Designing a nanobody against a Clostridium helix-turn-helix domain protein

Target sequence: MQYGLKIKLKRIEKGYTQKKLAQELSVTVSTIQNYEAEKREPKIETMKKLSKILGISVQDLFFSDEE

Starting nanobody, numbered sequentially along the chain: EVQLAESGGGLVEPGGSLRLSCAASGRIDSNIPMGWGRQAPGKQRELVATIYSDGSAAYVDSVKGRFTISRDNAKNTVYLQMNSLKPEDTAVYYCNARYYDSSGRRIASWGQGTQVTVSS

Modelled complex:
């Protein structure tokens, strides 16, 4: 599963809108949309924040071809 | 597919320096994001530094100011210059590349690793 789809599905599972996730990350809604569309890869620090918020490791989210 | 070959690891005293190299080969259509991760014994692999397709770099806080990632596009090689090394930098260092294959599937490839040991 691609990381953009993983972010979207985990965000929805946690009950977050794109706006709320953007607020938690201190980024724009457009930035969240670009992450979910895989138009922009998050920087290392943002990967770590996403991992904490979404409850999925950086390895599983961005660096694994499985699950 | 992209293949990665790391080199430059070794034993160094605290405060010392090492330069890691990673040669990328295979089907490389453009400047893909590349980087370095490390795995210390009993820990999960962590990303350390990355260089993006536009040439910008990002680092984890623990290495900022000490490590520099760079790329030689003519050689398809990325480097990690590691200065002011500390014992906590001891790990196997892995080169990483992220790209999309011909079917549009994202691949996150890791090399075989090179050991870096910082000890007196």
């Amino acid at each position: 599963m691609q990381y953009g789809l993983k972010i979207k599905l985990k965000r929805i599972e946690k009950g977050y809108t794109q706006k709320k996730l953007a607020q938690e990350l201190s980024v724009t809604v457009s930035t969240i949309q670009n992450y979910e569309a895989e138009k922009r890869e998050p920087k290392i620090e943002t990967m770590k924040k996403l991992s904490k918020i979404l409850g999925i490791s950086v390895q599983d989210l961005f660096f694994s071809d499985e699950e | 597919e992209v293949q990665l070959a790391e080199s430059g690891g070794g034993l160094v005293e605290p405060g010392g320096s090492l330069r890691l190299s990673c040669a990328a080969s295979g089907r490389i259509d453009s400047n893909i994001p590349m980087g370095w991760g490390r795995q210390a014994p009993g820990k999960q692999r962590e990303l350390v530094a990355t260089i993006y397709s536009d040439g910008s770099a990002a680092y984890v806080d623990s290495v900022k100011g000490r490590f520099t990632i760079s790329r030689d596009n003519a050689k398809n090689t990325v480097y990690l210059q590691m200065n002011s090394l500390k014992p906590e930098d001891t790990a196997v260092y892995y080169c990483n590349a992220r790209y999309y294959d011909s079917s549009g599937r994202r691949i996150a490839s890791w090399g075989q690793g090179t050991q870096v040991t910082v000890s007196s």

All structures and binding effects described here are computed, and none has been measured.

1. What does Y99D/I107T in the binder's CDR3 do to the starting design, our first baseline? Predicted affinity decreases, and the baseline stays. Tyr99 has no steady target contact, and Ile107 only brushes the target's Asp65. The variant cannot be placed reliably on the target, and these sparse contacts do not explain why.

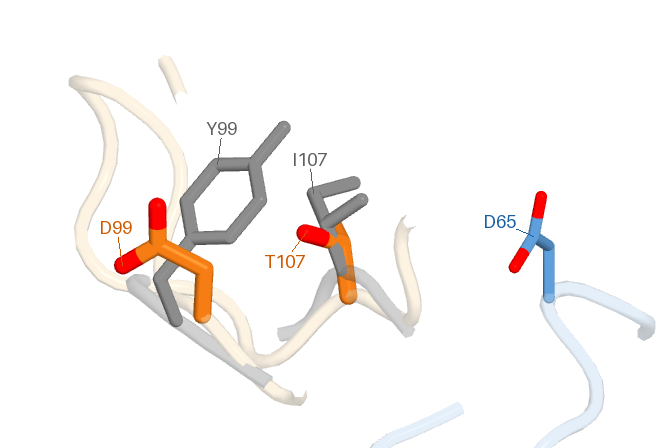
Y99D/I107T near the target's Asp65, with old side chains in gray, new ones in orange and target residues in blue. These views use one predicted model apiece and draw its polar contacts as dashes; the discussion ignores those that don't recur across predictions.

2. How does N96V in CDR3 fare? It is predicted to be harmful and is dropped. Asn96 rests against the target's Phe63. Valine might seem a natural partner for an aromatic ring, but the variant's pose is uncertain, so asparagine's shape or polarity may matter here.

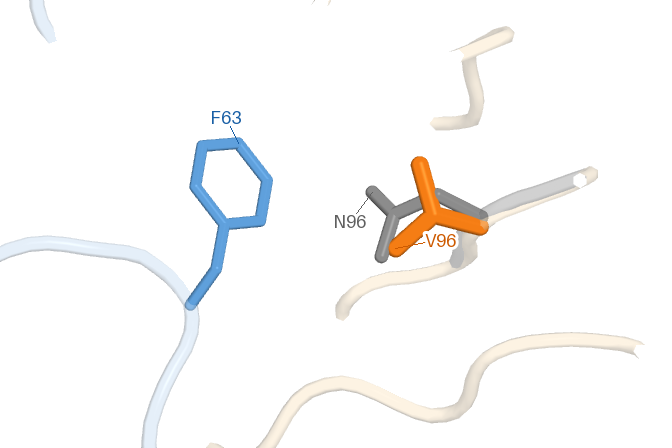
N96V laid onto the earlier design's pose, beside the target's Phe63.

3. What follows from T50V/R98G, in CDR2 and CDR3? The pair is computed to be unfavorable and is not kept. Thr50 lies against the target's Ile44, while Arg98 forms a salt bridge with the target's Glu41 and leans on its Phe63. Glycine could supply neither arginine contact, but with paired replacements and no dependable pose, the cause stays open.

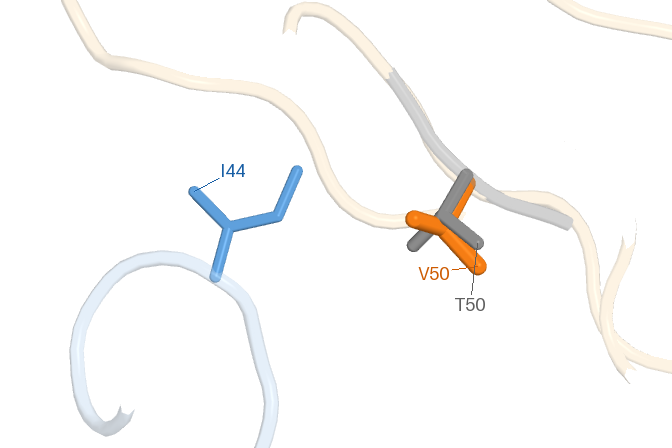
T50V laid onto the earlier design's pose, beside the target's Ile44.

4. What does P33T in CDR1 change? Predicted binding is greatly improved, and this variant becomes the baseline. Proline and threonine both merely graze the target's Glu41, so local contacts do not explain the gain. Elsewhere, the binder's Asp61 gains packing and a backbone hydrogen bond with the target's Glu45, while Thr50 and Tyr52 lose their packing against the target's Ile44 and Lys43, respectively. Removing proline's rigid ring may let the binder settle differently.

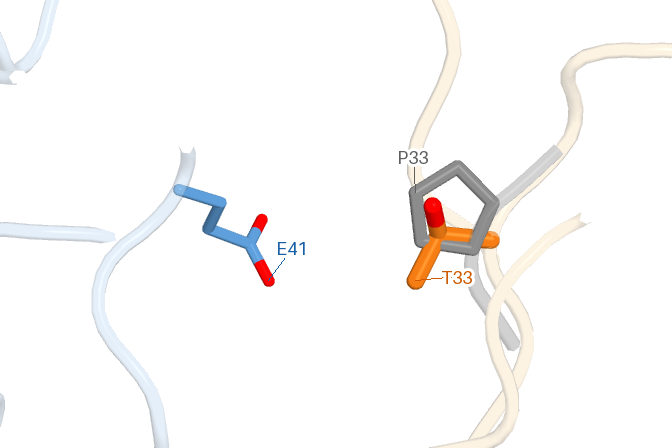
P33T beside the target's Glu41.

5. How does A58S/Y100R, in CDR2 and CDR3, compare? Predicted affinity increases, and both replacements join the baseline. Ala58 hardly reaches the target's Ile44, whereas Ser58 hydrogen-bonds to that residue's backbone and nestles against the target's Lys43. Tyr100 hydrogen-bonds to the target's Glu38; the positively charged Arg100 forms a salt bridge with it and a hydrogen bond to its backbone. Either replacement, or both, could account for the gain.

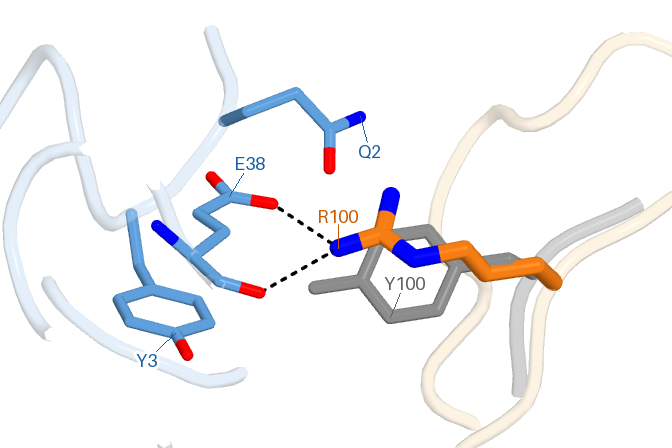
Y100R with the target's Gln2, Tyr3 and Glu38.

6. What happens with S58V? This variant is expected to be a much weaker binder, so Ser58 stays. Valine lacks a hydroxyl to bond with the backbone of the target's Ile44, and it brings a bulkier branch next to the target's Lys43. That suggests a need for a small polar residue, although the variant's pose is too uncertain to confirm it.

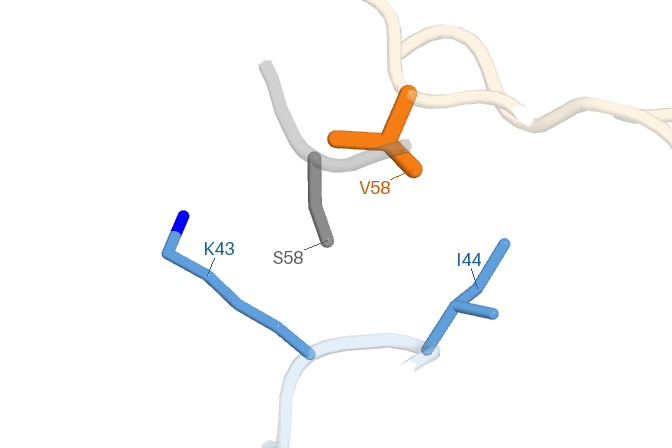
S58V beside the target's Lys43 and Ile44.

7. What is the effect of Y59I/R98Y, in CDR2 and CDR3? It is predicted to be very harmful and is discarded. Tyr59 only skims the target's Ile44 and Glu45. Tyrosine at 98 cannot reproduce arginine's salt bridge with the target's Glu41, a plausible cost, but no reliable pose emerges and the replacements cannot be separated.

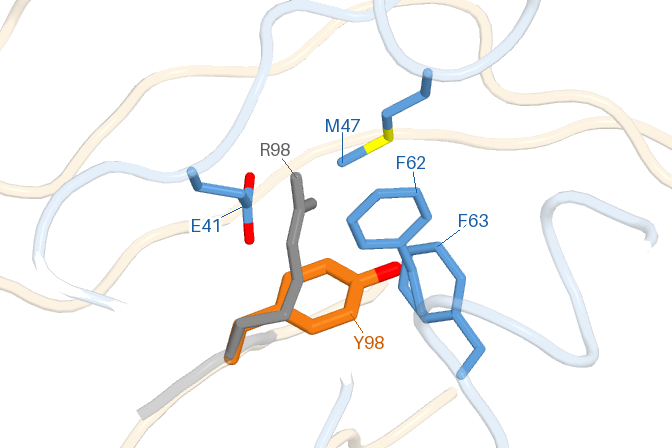
R98Y laid onto the earlier design's pose, among the target's Glu41, Met47, Phe62 and Phe63.

8. Where does Y52D in CDR2 lead? Predicted binding is reduced, and the baseline holds. Tyr52 lightly touches the target's Glu41, Pro42 and Lys43, while Asp52 makes no steady contact, although the binder's Thr50 regains its packing against the target's Ile44. Losing the ring's loose cover, or bringing a negative charge toward that glutamate, may be the cost.

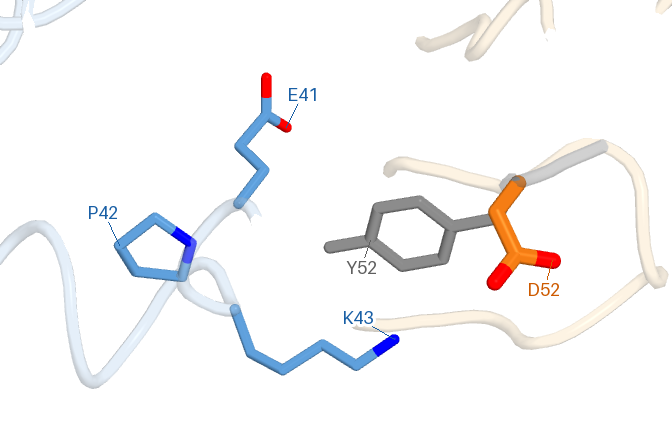
Y52D near the target's Glu41, Pro42 and Lys43.

9. What does N31D/A108V, in CDR1 and CDR3, do? Predicted binding is essentially unchanged, and neither replacement is kept. Position 31 has no steady target contact in either form. Val108 sits against the target's Phe63 as alanine does, and the binder's framework Leu47 gains contact with the target's Val58, to no evident benefit.

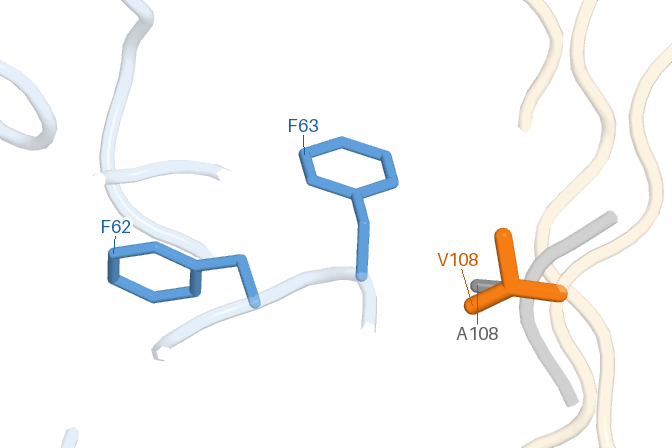
A108V beside the target's Phe62 and Phe63.

10. And D29S/A108V, with a different CDR1 replacement? The pair is predicted to be harmless but no advance, so the baseline stays. Neither Asp29 nor Ser29 engages the target steadily, which may be why the charge is dispensable. Val108 again meets the target's Phe63, and the binder's Leu47 again reaches the target's Val58.

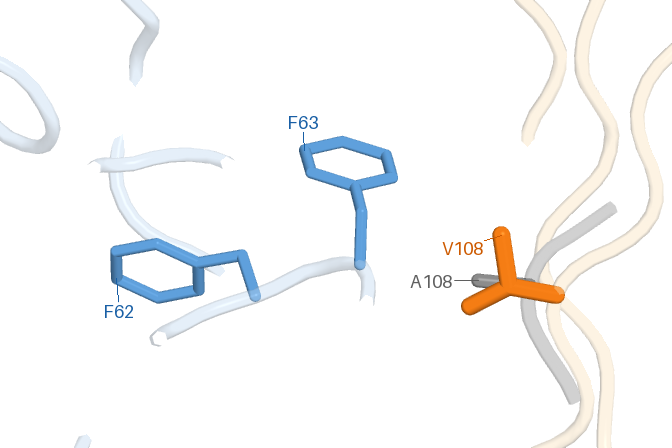
A108V, from D29S/A108V, with the target's Phe62 and Phe63.

11. How does T50Q in CDR2 perform? It is computed to be unfavorable and is set aside. Thr50 only grazes the target's Glu41 and Ile44. The longer Gln50 presses against that isoleucine and hydrogen-bonds to the backbone of the target's Pro42, but the binder's Leu47 loses contact with the target's Met47. The new contacts may come at the expense of the neighboring hydrophobic fit.

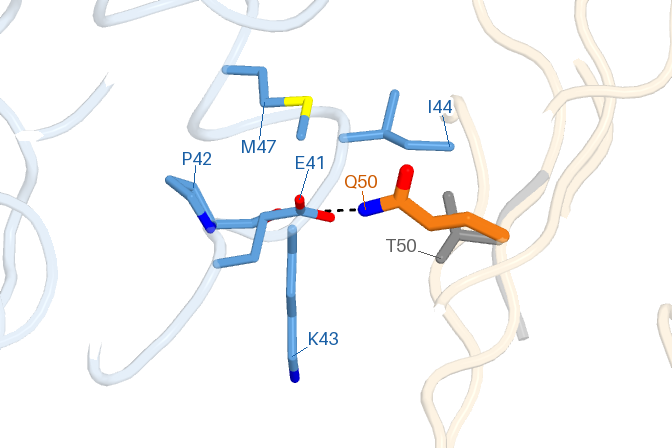
T50Q among the target's Glu41, Pro42, Lys43, Ile44 and Met47.

12. What comes of S103G/A108V in CDR3? Predicted affinity stays about level, and the variant is not adopted. Position 103 makes no steady target contact before or after, and Val108 keeps alanine's contact with the target's Phe63. Three pairings now suggest that position 108 accepts either small hydrophobic side chain.

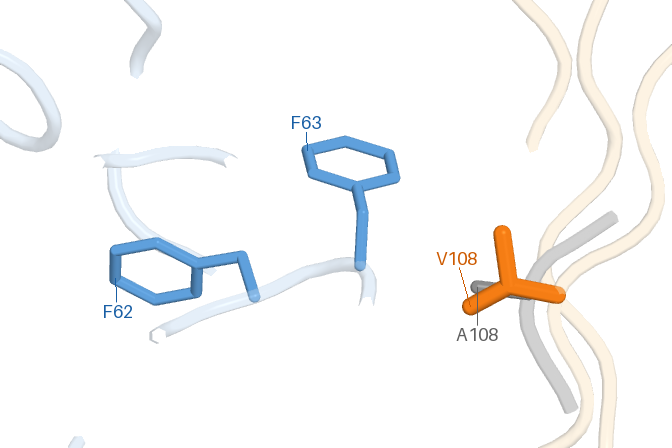
A108V, from S103G/A108V, with the target's Phe62 and Phe63.

13. What about R100Y/R106F in CDR3? Predicted affinity decreases sharply, and both arginines stay. Tyr100 hydrogen-bonds to the target's Glu38 but loses the salt bridge and the bond to its backbone. Phe106 preserves a backbone hydrogen bond to the target's Gln2 and packing against its Tyr3, yet gives up the salt bridge to the target's Glu41 and the hydrogen bond to its Phe62 backbone. Lost charge pairing is a likely cause, though each position's share is unknown.

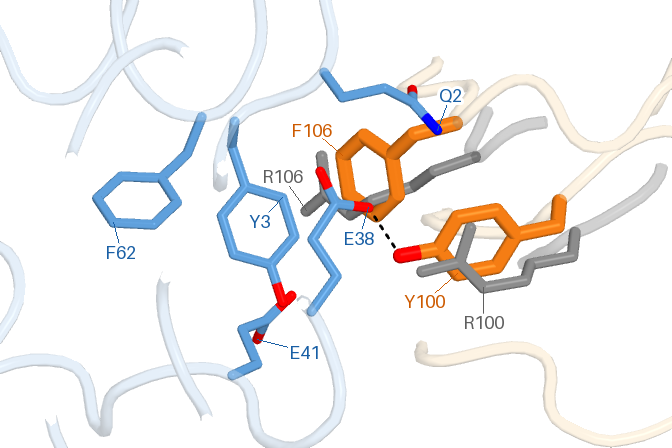
R100Y/R106F with the target's Gln2, Tyr3, Glu38, Glu41 and Phe62.

14. What does R98V do by itself? Predicted binding is greatly reduced, so Arg98 remains. Short, uncharged valine scarcely reaches the target's Glu41 and Phe63, losing the salt bridge and the packing. Other contacts shift too: the binder's Ser58 loses its hydrogen bond to the target's Ile44 backbone, and Leu47 trades the target's Met47 for its Val58. Together with the glycine and tyrosine variants, this suggests that position 98 needs both length and positive charge.

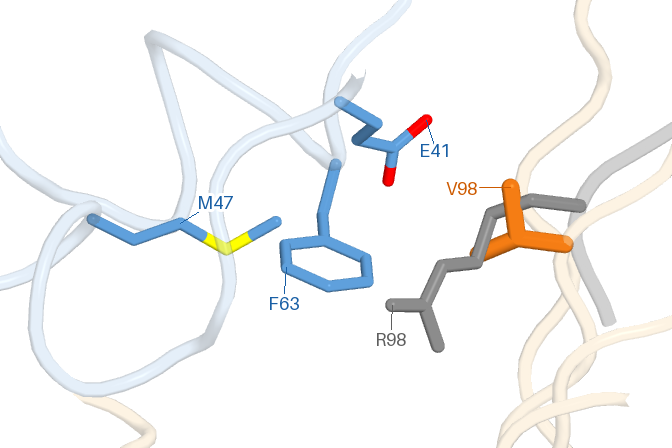
R98V with the target's Glu41, Met47 and Phe63.

15. How does S58R in CDR2 turn out? It is computed to be strongly unfavorable and is dropped. Arg58 still lies against the target's Lys43, but puts like charges together and loses serine's hydrogen bond to the target's Ile44 backbone. The binder's Asp61 also loses its backbone bond to the target's Glu45, and Leu47 leaves the target's Met47. As with valine, extra bulk and a missing hydroxyl may be responsible, here compounded by repulsion.

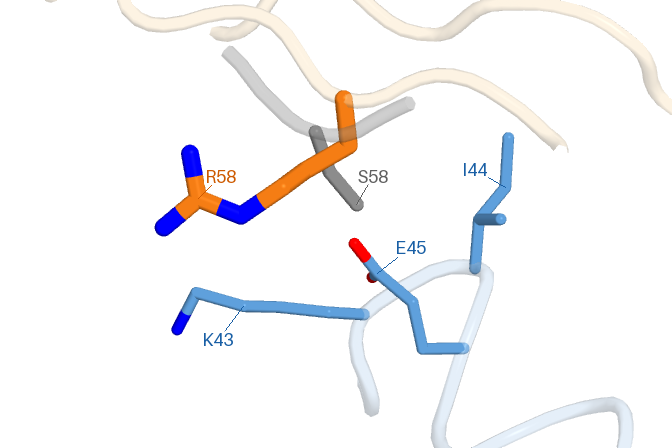
S58R beside the target's Lys43, Ile44 and Glu45.

16. What results from Y52F/N96D, in CDR2 and CDR3? The variant is expected to be a far weaker binder and is not kept. Tyr52 brushes the target's Glu41, Pro42 and Lys43, and Asn96 now only brushes the target's Phe63. Burying a charge near that ring could be costly, but the new pose is uncertain and neither replacement is isolated.

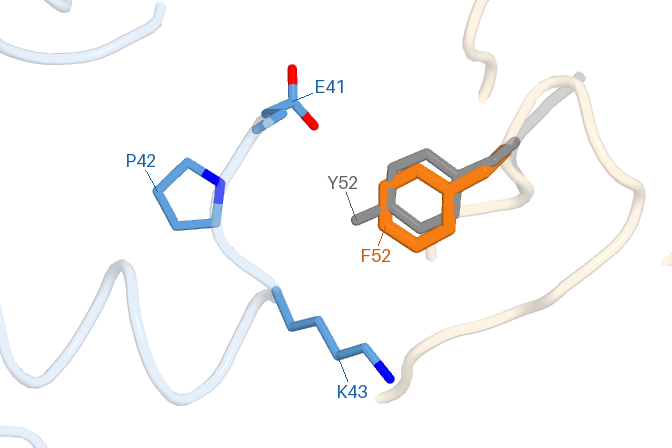
Y52F laid onto the earlier design's pose, near the target's Glu41, Pro42 and Lys43.

17. How does Y52Q/Y59V in CDR2 fare? Predicted affinity decreases greatly, and the baseline stands. Gln52 gains a hydrogen bond to the backbone of the target's Glu41, while Val59 grazes only the target's Ile44. The binder's Arg106 adds backbone bonds to the target's Glu66, and Thr50 settles against the target's Ile44. However, Leu47 loses the target's Met47, and Arg100 loses its bond to the target's Glu38 backbone. These losses, or the removal of two aromatic rings, may outweigh the gains.

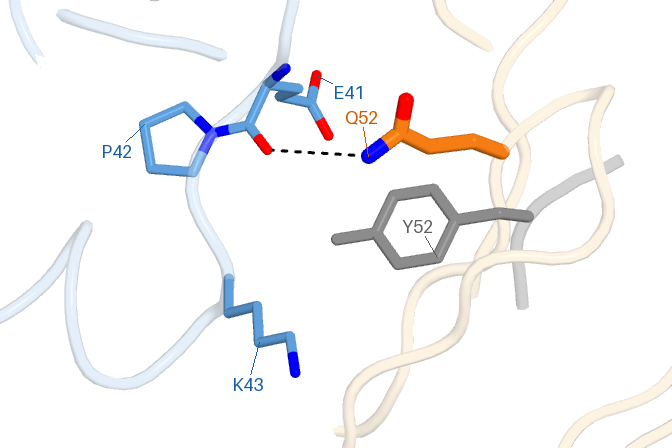
Y52Q near the target's Glu41, Pro42 and Lys43.

18. What does R105Q in CDR3 change? Predicted binding is about the same, and the replacement is not adopted. Arg105 faintly touches the target's Gln2 and Asp65, and Gln105 touches only the former. This arginine forms no salt bridge, which probably explains why its charge matters little.

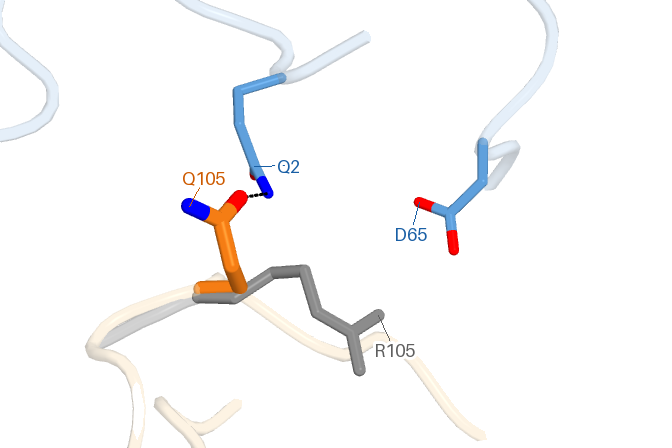
R105Q near the target's Gln2 and Asp65.

The best design overall carries P33T/A58S/Y100R. It has a confidently modelled interface and is expected to be a much stronger binder than the start.

Final sequence: EVQLAESGGGLVEPGGSLRLSCAASGRIDSNITMGWGRQAPGKQRELVATIYSDGSASYVDSVKGRFTISRDNAKNTVYLQMNSLKPEDTAVYYCNARYRDSSGRRIASWGQGTQVTVSS

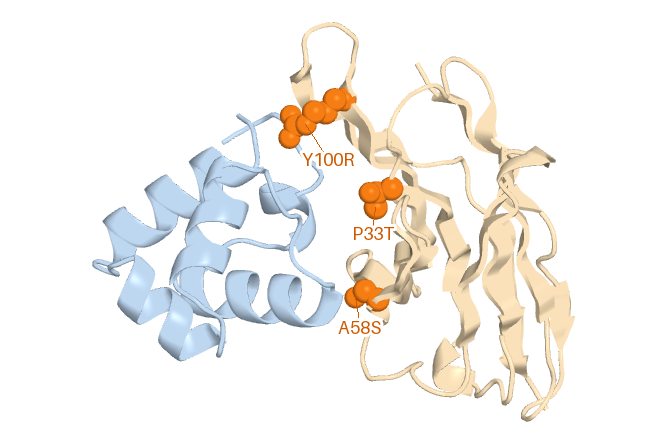
The final complex, with the target in pale blue, the binder in pale orange and side chains that differ from the start as orange spheres.

The predictions favor a binder that meets this target's acidic residues with long, positive side chains: Arg98 and Arg106 for the target's Glu41, and Arg100 for its Glu38. The evidence is clearest for Arg98, the only one of these replaced alone. They also favor a small polar Ser58 to bond with the target's Ile44 backbone, and threonine over proline at binder position 33.

Hydrophobic cover completes the modelled interface. The binder's Leu47, Arg98, Ala108 and Trp110 surround the target's Phe63, while Leu47 and Val60 cover its Ile44. The framework residues among these are untested, and position 108 tolerates valine.

The predictions argue against bulk or positive charge at binder position 58, glutamine at 50, aspartate at 52, valine at 96 and removal of the salt-bridging arginines. A new hydrogen bond is no guarantee of better predicted binding when established contacts loosen around it.